Student: What are the two sequences?

The target, a Pseudomonas lysozyme inhibitor of the LprI family: MRKPETKTTWDSAHCAYAMREAAKDAVKEKYQNALATAKEYVDEGSLPKNVPAMMPPAQAAWEKFVEADCGVVGALVTGTASSTYQILCEYKHQIQRLHDLDHW

The starting nanobody: QVQLVESGGGLVRPGGSLRLSCAASGSSSGMGIMGWYRQAPGKQRELVARITGFDRIAYADSVKGRFTISRDNAKNAVYLQMNSLKPEDTAVYYCNARPSITSTESYWGQGTQVTVSS

Here is the predicted structure of the unmutated complex.
């Protein structure tokens, strides 16, 4: 069954949610790959042993920042659009994080 | 698909110098992490030097102050200047390249022999 071609408030919120979730999964995957690579470098003796231990707190701090920042974005909008603006804010942060992780 | 071509190995007397070169080809994107490893007969392969980006460098303790890694981003190439060479530096030197820390794969060259002998 083909989806309707028209965009509605429901379609926009649904798309935003799906985009955010896909981006979150991609960030998780890239983060896990970076952690694995860092551990490999420690095993080779080419990275200080404490570096992999620093990575989970850094990722967690970033996640908390996104939640707080996008919470403000959502709160500045009243009504049913509030959650959509928050979701899009979170999505944009995921996209930037994908780029930033490639440069760790 | 990605190919690494090493050059610059050879025979040199103790105290001598060599410069290794490695160029990566066949990639649609650059290699964010490039480095040199070495393996002597009967020993495990070990890191010699790695460069991430432009200036994030790691050296093995045994080569610090004697070896210098550098890169040319335009040529997608990495270099190892080896000074004050010692017999214990004798090994096959391998180039390694990885697109980024988030990549699941890296690429290896075929190796170039460095022999330090009187």
């Amino acid at each position: 069954m083909r989806k309707p071609e028209t965009k509605t408030t429901w379609d926009s919120a649904h798309c935003a949610y799906a985009m955010r979730e896909a981006a979150k999964d991609a960030v998780k995957e890239k983060y896990q790959n970076a952690l694995a690579t860092a551990k490999e470098y420690v095993d080779e003796g080419s990275l200080p042993k404490n570096v992999p231990a620093m990575m989970p707190p850094a990722q967690a701090a970033w996640e908390k920042f996104v939640e707080a920042d996008c919470g403000v974005v959502g709160a500045l909008v009243t009504g049913t659009a509030s959650s959509t603006y928050q979701i899009l804010c979170e999505y944009k942060h995921q996209i930037q994080r994908l780029h930033d992780l490639d440069h760790w | 698909q990605v190919q690494l071509v090493e050059s610059g190995g050879g025979l040199v007397r103790p105290g001598g110098s060599l410069r290794l070169s490695c160029a990566a080809s066949g990639s649609s994107s650059g290699m964010g992490i490039m480095g040199w490893y070495r393996q002597a007969p009967g020993k495990q392969r070990e890191l010699v030097a790695r460069i991430t980006g432009f200036d994030r460098i790691a050296y093995a303790d045994s080569v610090k102050g004697r070896f210098t890694i550098s890169r040319d981003n335009a040529k997608n190439a990495v270099y190892l200047q080896m000074n004050s060479l010692k017999p214990e530096d004798t090994a096959v030197y391998y180039c390694n390249a990885r697109p980024s820390i988030t990549s699941t794969e890296s690429y290896w060259g075929q190796g170039t022999q460095v022999t330090v002998s009187s």

Tutor: The site spans target helix residues K30, N33, A34, T37, A38, Y41, E44, L101 and D102, plus loop residues G45 to P48 and W104. Numbering is sequential along each chain, not by an antibody scheme. Every structure and binding effect here is computed, not measured.

Student: The first step is I33W/R98H. Binder I33, in CDR1, grazes target Y41, while R98, in CDR3, meets T37, salt-bridges to E40 and hydrogen-bonds to Y41.

Tutor: Predicted affinity decreases sharply, and no reliable complex emerges. Tryptophan may crowd the interface, or histidine may lack arginine's reach. The starting design remains the current lead.

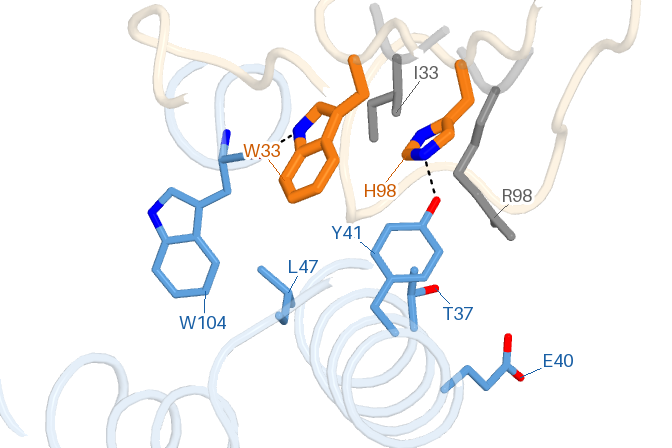
R98H and I33W near target T37, E40 and Y41, with old side chains gray, new ones orange and target residues blue. The close-ups each come from a single predicted structure, whose polar contacts are dashed; some don't hold up in repeat predictions, and the text doesn't count them.

Student: What about T52I/T102I? Binder T52, in CDR2, has no stable contact. T102, in CDR3, rests against target K30 and L101 and hydrogen-bonds to N33 and D102.

Tutor: There is a large decrease in predicted affinity, with no trustworthy pose. Losing T102's hydroxyl could matter, but the pair hides which substitution is responsible.

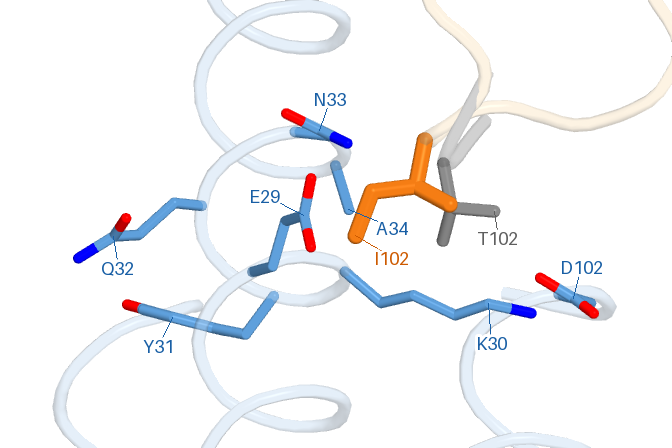
T102I overlaid on the earlier pose, near target K30, N33 and D102.

Student: And I101L/T102V? Binder I101, in CDR3, lies against target A34, T37 and W104, and its backbone bonds to T37.

Tutor: Predicted affinity again decreases steeply, leaving the placement uncertain. Valine keeps threonine's shape without its hydroxyl, though leucine's different branching could also be responsible.

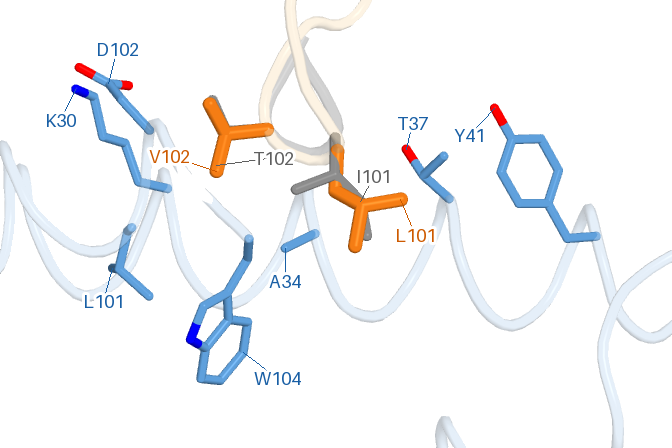
I101L and T102V near target K30, A34, T37 and W104.

Student: Does I33R alone alter that light contact with target Y41?

Tutor: It greatly decreases predicted affinity, and no dependable pose remains. Perhaps this position has little room for long or bulky side chains.

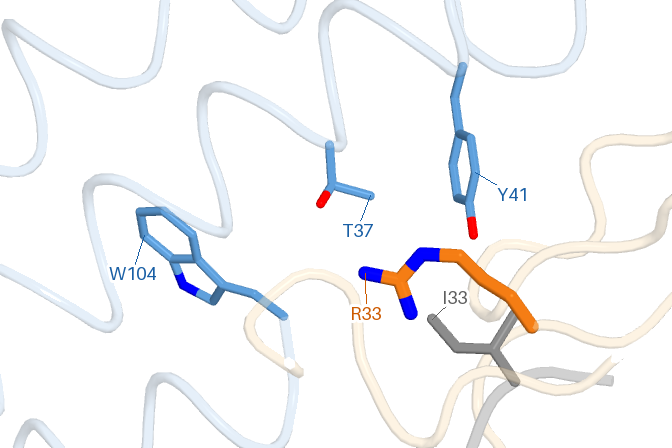
I33R near target T37, Y41 and W104.

Student: What does T102L do by itself, beside target K30 and D102?

Tutor: Predicted affinity decreases markedly, without a credible complex. This isolates binder position 102, and suggests that a larger, greasy side chain suits its polar surroundings poorly.

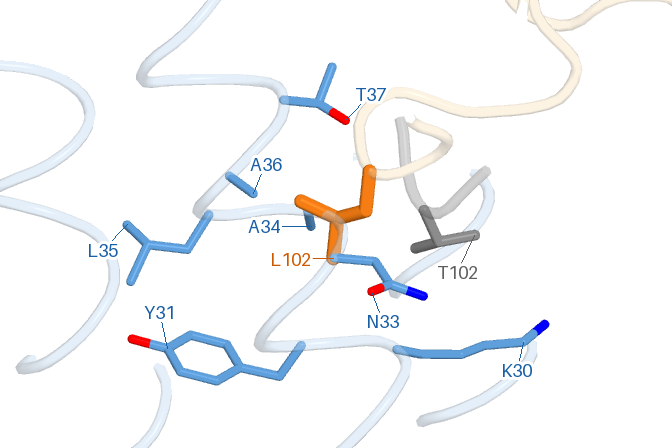
T102L overlaid on the earlier pose, near target K30, N33 and A34.

Student: Next is R50G in CDR2. Binder R50 leans on target Y41, salt-bridges to E44 and hydrogen-bonds to S46.

Tutor: The decrease in predicted affinity is large, and the binder has no clear placement. Glycine offers neither charge nor side-chain packing, so R50 is probably an anchor.

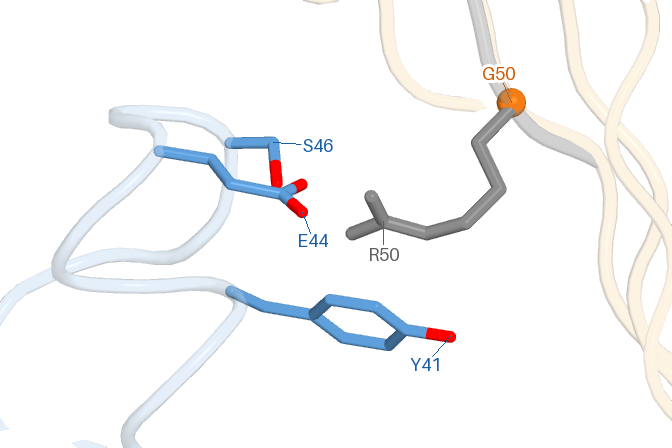
R50G overlaid on the earlier pose, near target Y41, E44 and S46.

Student: How about T104P? That CDR3 threonine only brushes target N33.

Tutor: Predicted affinity increases, and this becomes the current lead. Proline brushes N33 just as lightly, so contacts don't explain the gain. It may stiffen the loop in a useful shape.

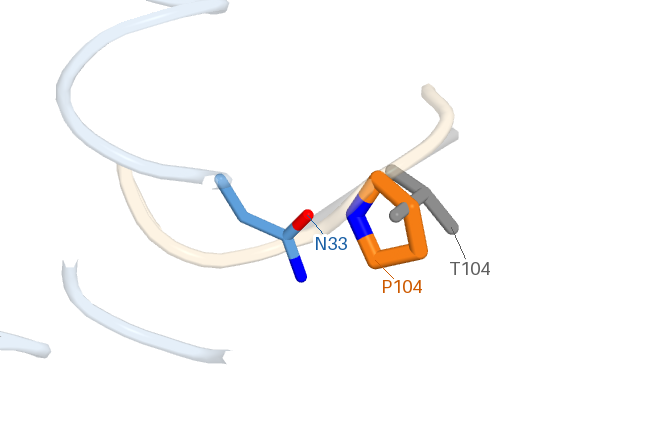
T104P near target N33.

Student: Now T52I/T102S, changing the uninvolved binder T52 and the T102 beside target K30, L101 and D102?

Tutor: This pair increases predicted affinity, and both substitutions join the current lead. Binder I52 reaches target Y41 and L47. S102 sits against K30 and A34 and hydrogen-bonds to L101's backbone. Binder I101 gains A38, while R98 loses its E40 salt bridge. Added hydrophobic contact and a compact hydroxyl are both plausible causes. Since T52I is tolerated here, T102I looks the likelier problem earlier.

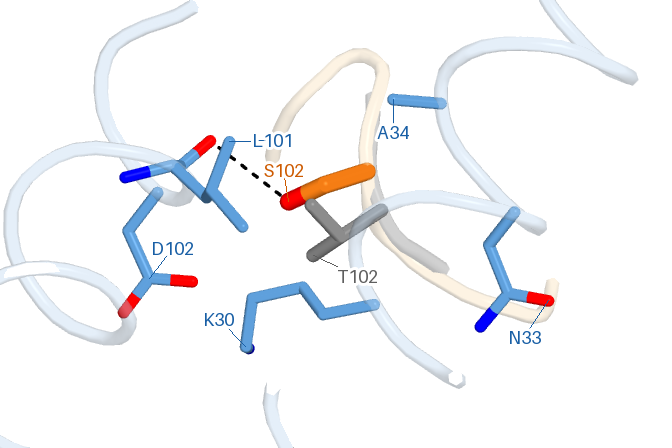
T102S near target K30, A34, L101 and D102.

Student: Then R50F/A58H, both in CDR2? Binder R50 still pairs with target E44, and A58 touches S46.

Tutor: Predicted affinity decreases heavily, with no convincing pose. Phenylalanine cannot form the salt bridge, which fits the glycine result, but histidine might also crowd S46.

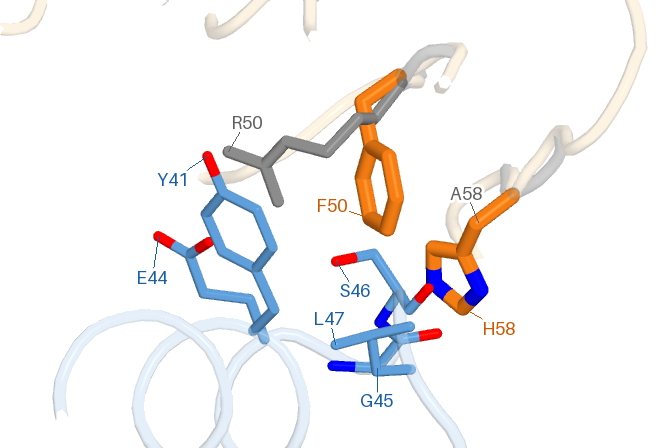
R50F and A58H overlaid on the earlier pose, near target Y41, E44 and S46.

Student: What of I101Q, where the isoleucine now contacts target A34, T37, A38 and W104?

Tutor: A large decrease in predicted affinity follows. Glutamine keeps the backbone bond to T37 and touches W104, but loses the packing along the helix. A polar amide probably suits this largely nonpolar patch poorly.

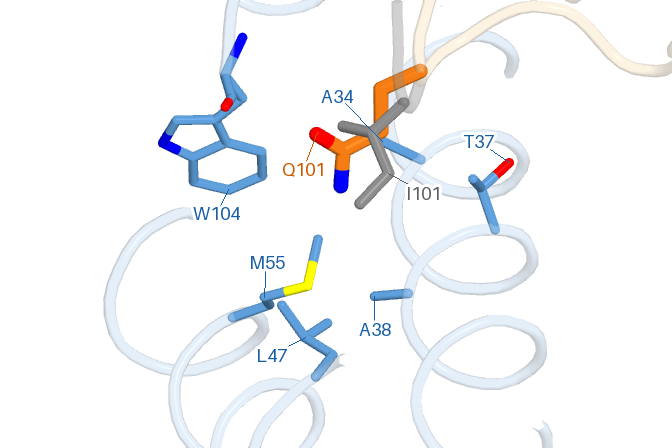
I101Q near target A34, T37, A38 and W104.

Student: And R98F/S102R? Binder R98 meets target T37 and bonds to Y41, while S102 lies by K30, A34 and L101.

Tutor: Predicted affinity decreases strongly, and the pose is unresolved. Phenylalanine cannot replace arginine's hydrogen bond, and R102 would bring bulk and positive charge beside target K30. Either could be responsible.

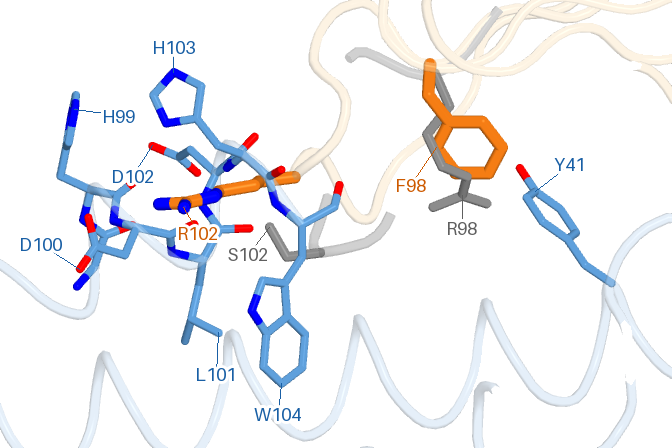
S102R and R98F overlaid on the earlier pose, near target Y41, L101 and D102.

Student: What happens with I101F, at that patch of target A34, T37, A38 and W104?

Tutor: Here predicted affinity increases, giving a new current lead. F101 keeps those contacts, extends to target Y41 and L47, and adds backbone hydrogen bonds with A34 and W104, although binder R98 loses its bond to Y41. The ring probably fills the hydrophobic pocket more completely.

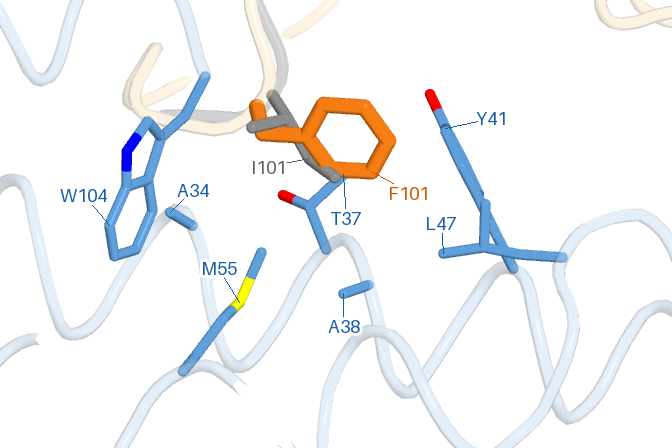
I101F near target A34, A38, Y41, L47 and W104.

Student: Next door is S100Q. Binder S100, in CDR3, rests against target D102.

Tutor: That decreases predicted affinity considerably. Glutamine still touches D102, but binder F101 loses its backbone bond with A34, and CDR2 loses packing against S46 and P48. The longer side chain may shift the whole binder.

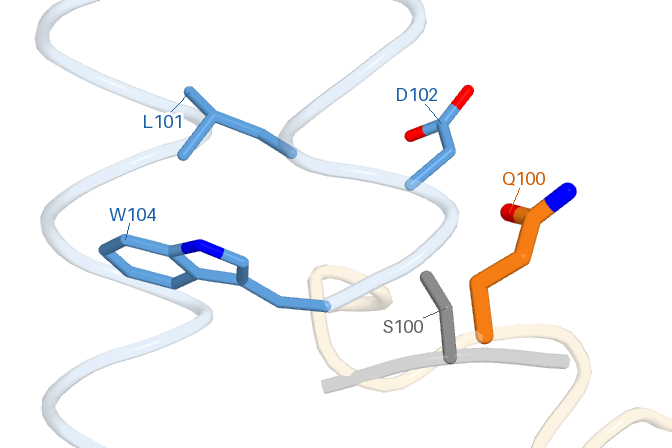
S100Q near target L101, D102 and W104.

Student: And F101S, replacing the ring that spans target A34 to W104?

Tutor: Predicted affinity decreases by a wide margin. Serine hydrogen-bonds to the backbones of target L101 and W104, and binder R98 regains its E40 salt bridge, but the pocket packing disappears. Polar bonds apparently cannot compensate.

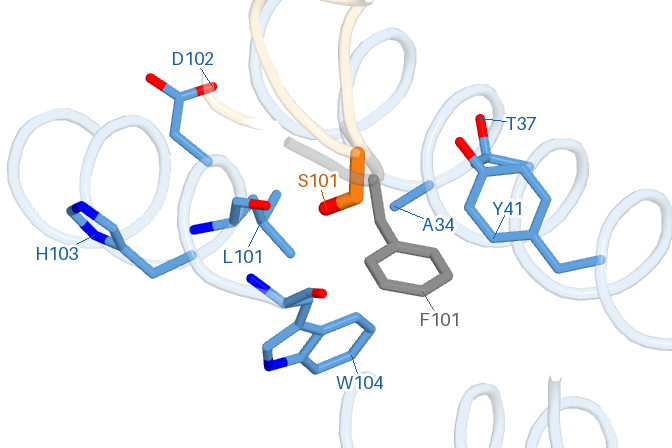
F101S near target T37, Y41, L101 and W104.

Student: What about S100Y, at the serine touching target D102?

Tutor: The predicted decrease in affinity is large. Tyrosine keeps that contact and new polar bonds appear elsewhere, but CDR2 loses packing against target Y41, S46 and P48. As with glutamine, extra bulk seems to displace the binder.

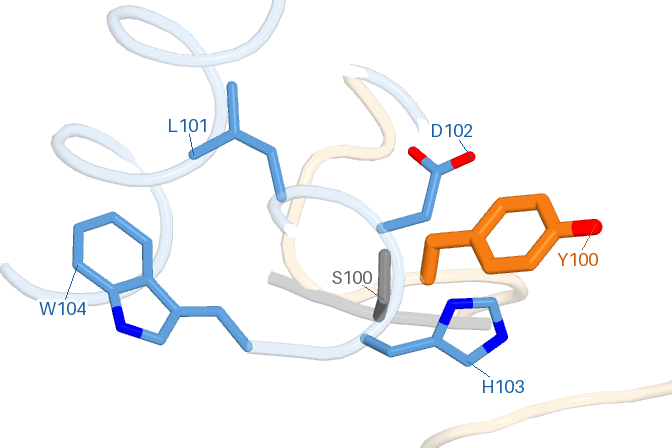
S100Y near target L101, D102 and W104.

Student: And F101Y/S102K? Binder F101 occupies the pocket, while S102 touches target K30 and bonds to N33 and L101.

Tutor: Predicted affinity decreases drastically, and no pose is reliable. Tyrosine might bury a hydroxyl, or lysine might repel target K30. Neither is isolated, so the current lead stands.

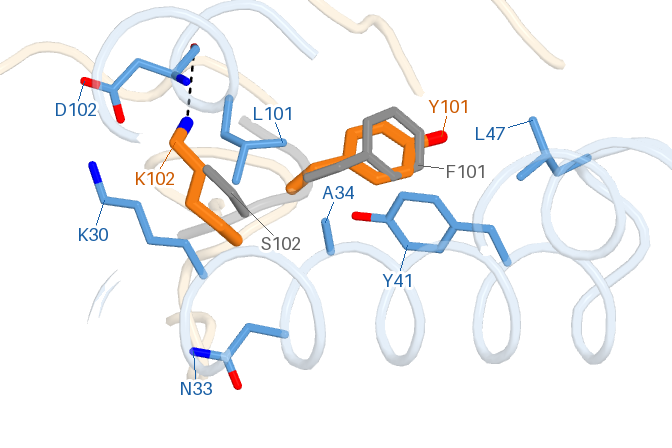
F101Y and S102K near target K30, N33, Y41 and L47.

Student: Which design comes out best overall?

Tutor: The one carrying T52I/I101F/T102S/T104P, with a confidently modelled interface and a large increase in predicted affinity over the start: QVQLVESGGGLVRPGGSLRLSCAASGSSSGMGIMGWYRQAPGKQRELVARIIGFDRIAYADSVKGRFTISRDNAKNAVYLQMNSLKPEDTAVYYCNARPSFSSPESYWGQGTQVTVSS

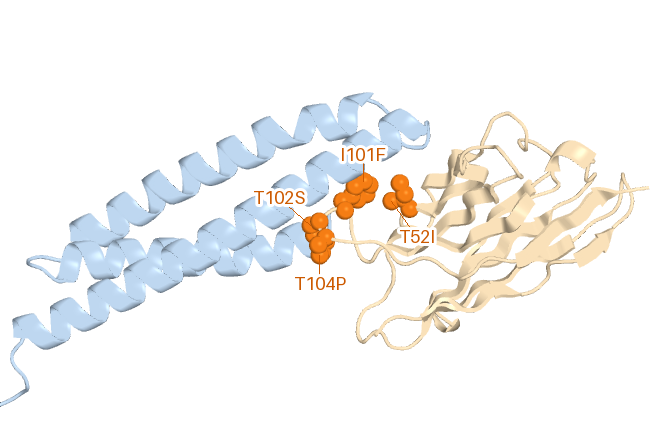
The final complex, with the target pale blue, the binder pale orange and changed side chains as orange spheres.

Student: So what does this target want from a binder?

Tutor: The predictions favor phenylalanine at binder position 101, filling the pocket lined by target A34, T37, A38, Y41, L47 and W104, with small hydroxyl-bearing residues on either side at 100 and 102. They favor arginine at binder position 50 to engage target E44 and S46, with framework Y37 also bonding to E44. Proline at binder position 104 helps for unclear reasons. Isoleucine at 52 and arginine at 98 contact target Y41 and T37 respectively, though neither is tested alone.

They disfavor polar side chains at binder position 101, bulk at 100 and 102, arginine at 33, and losing R50. Extra polar bonds do not appear to make up for lost packing.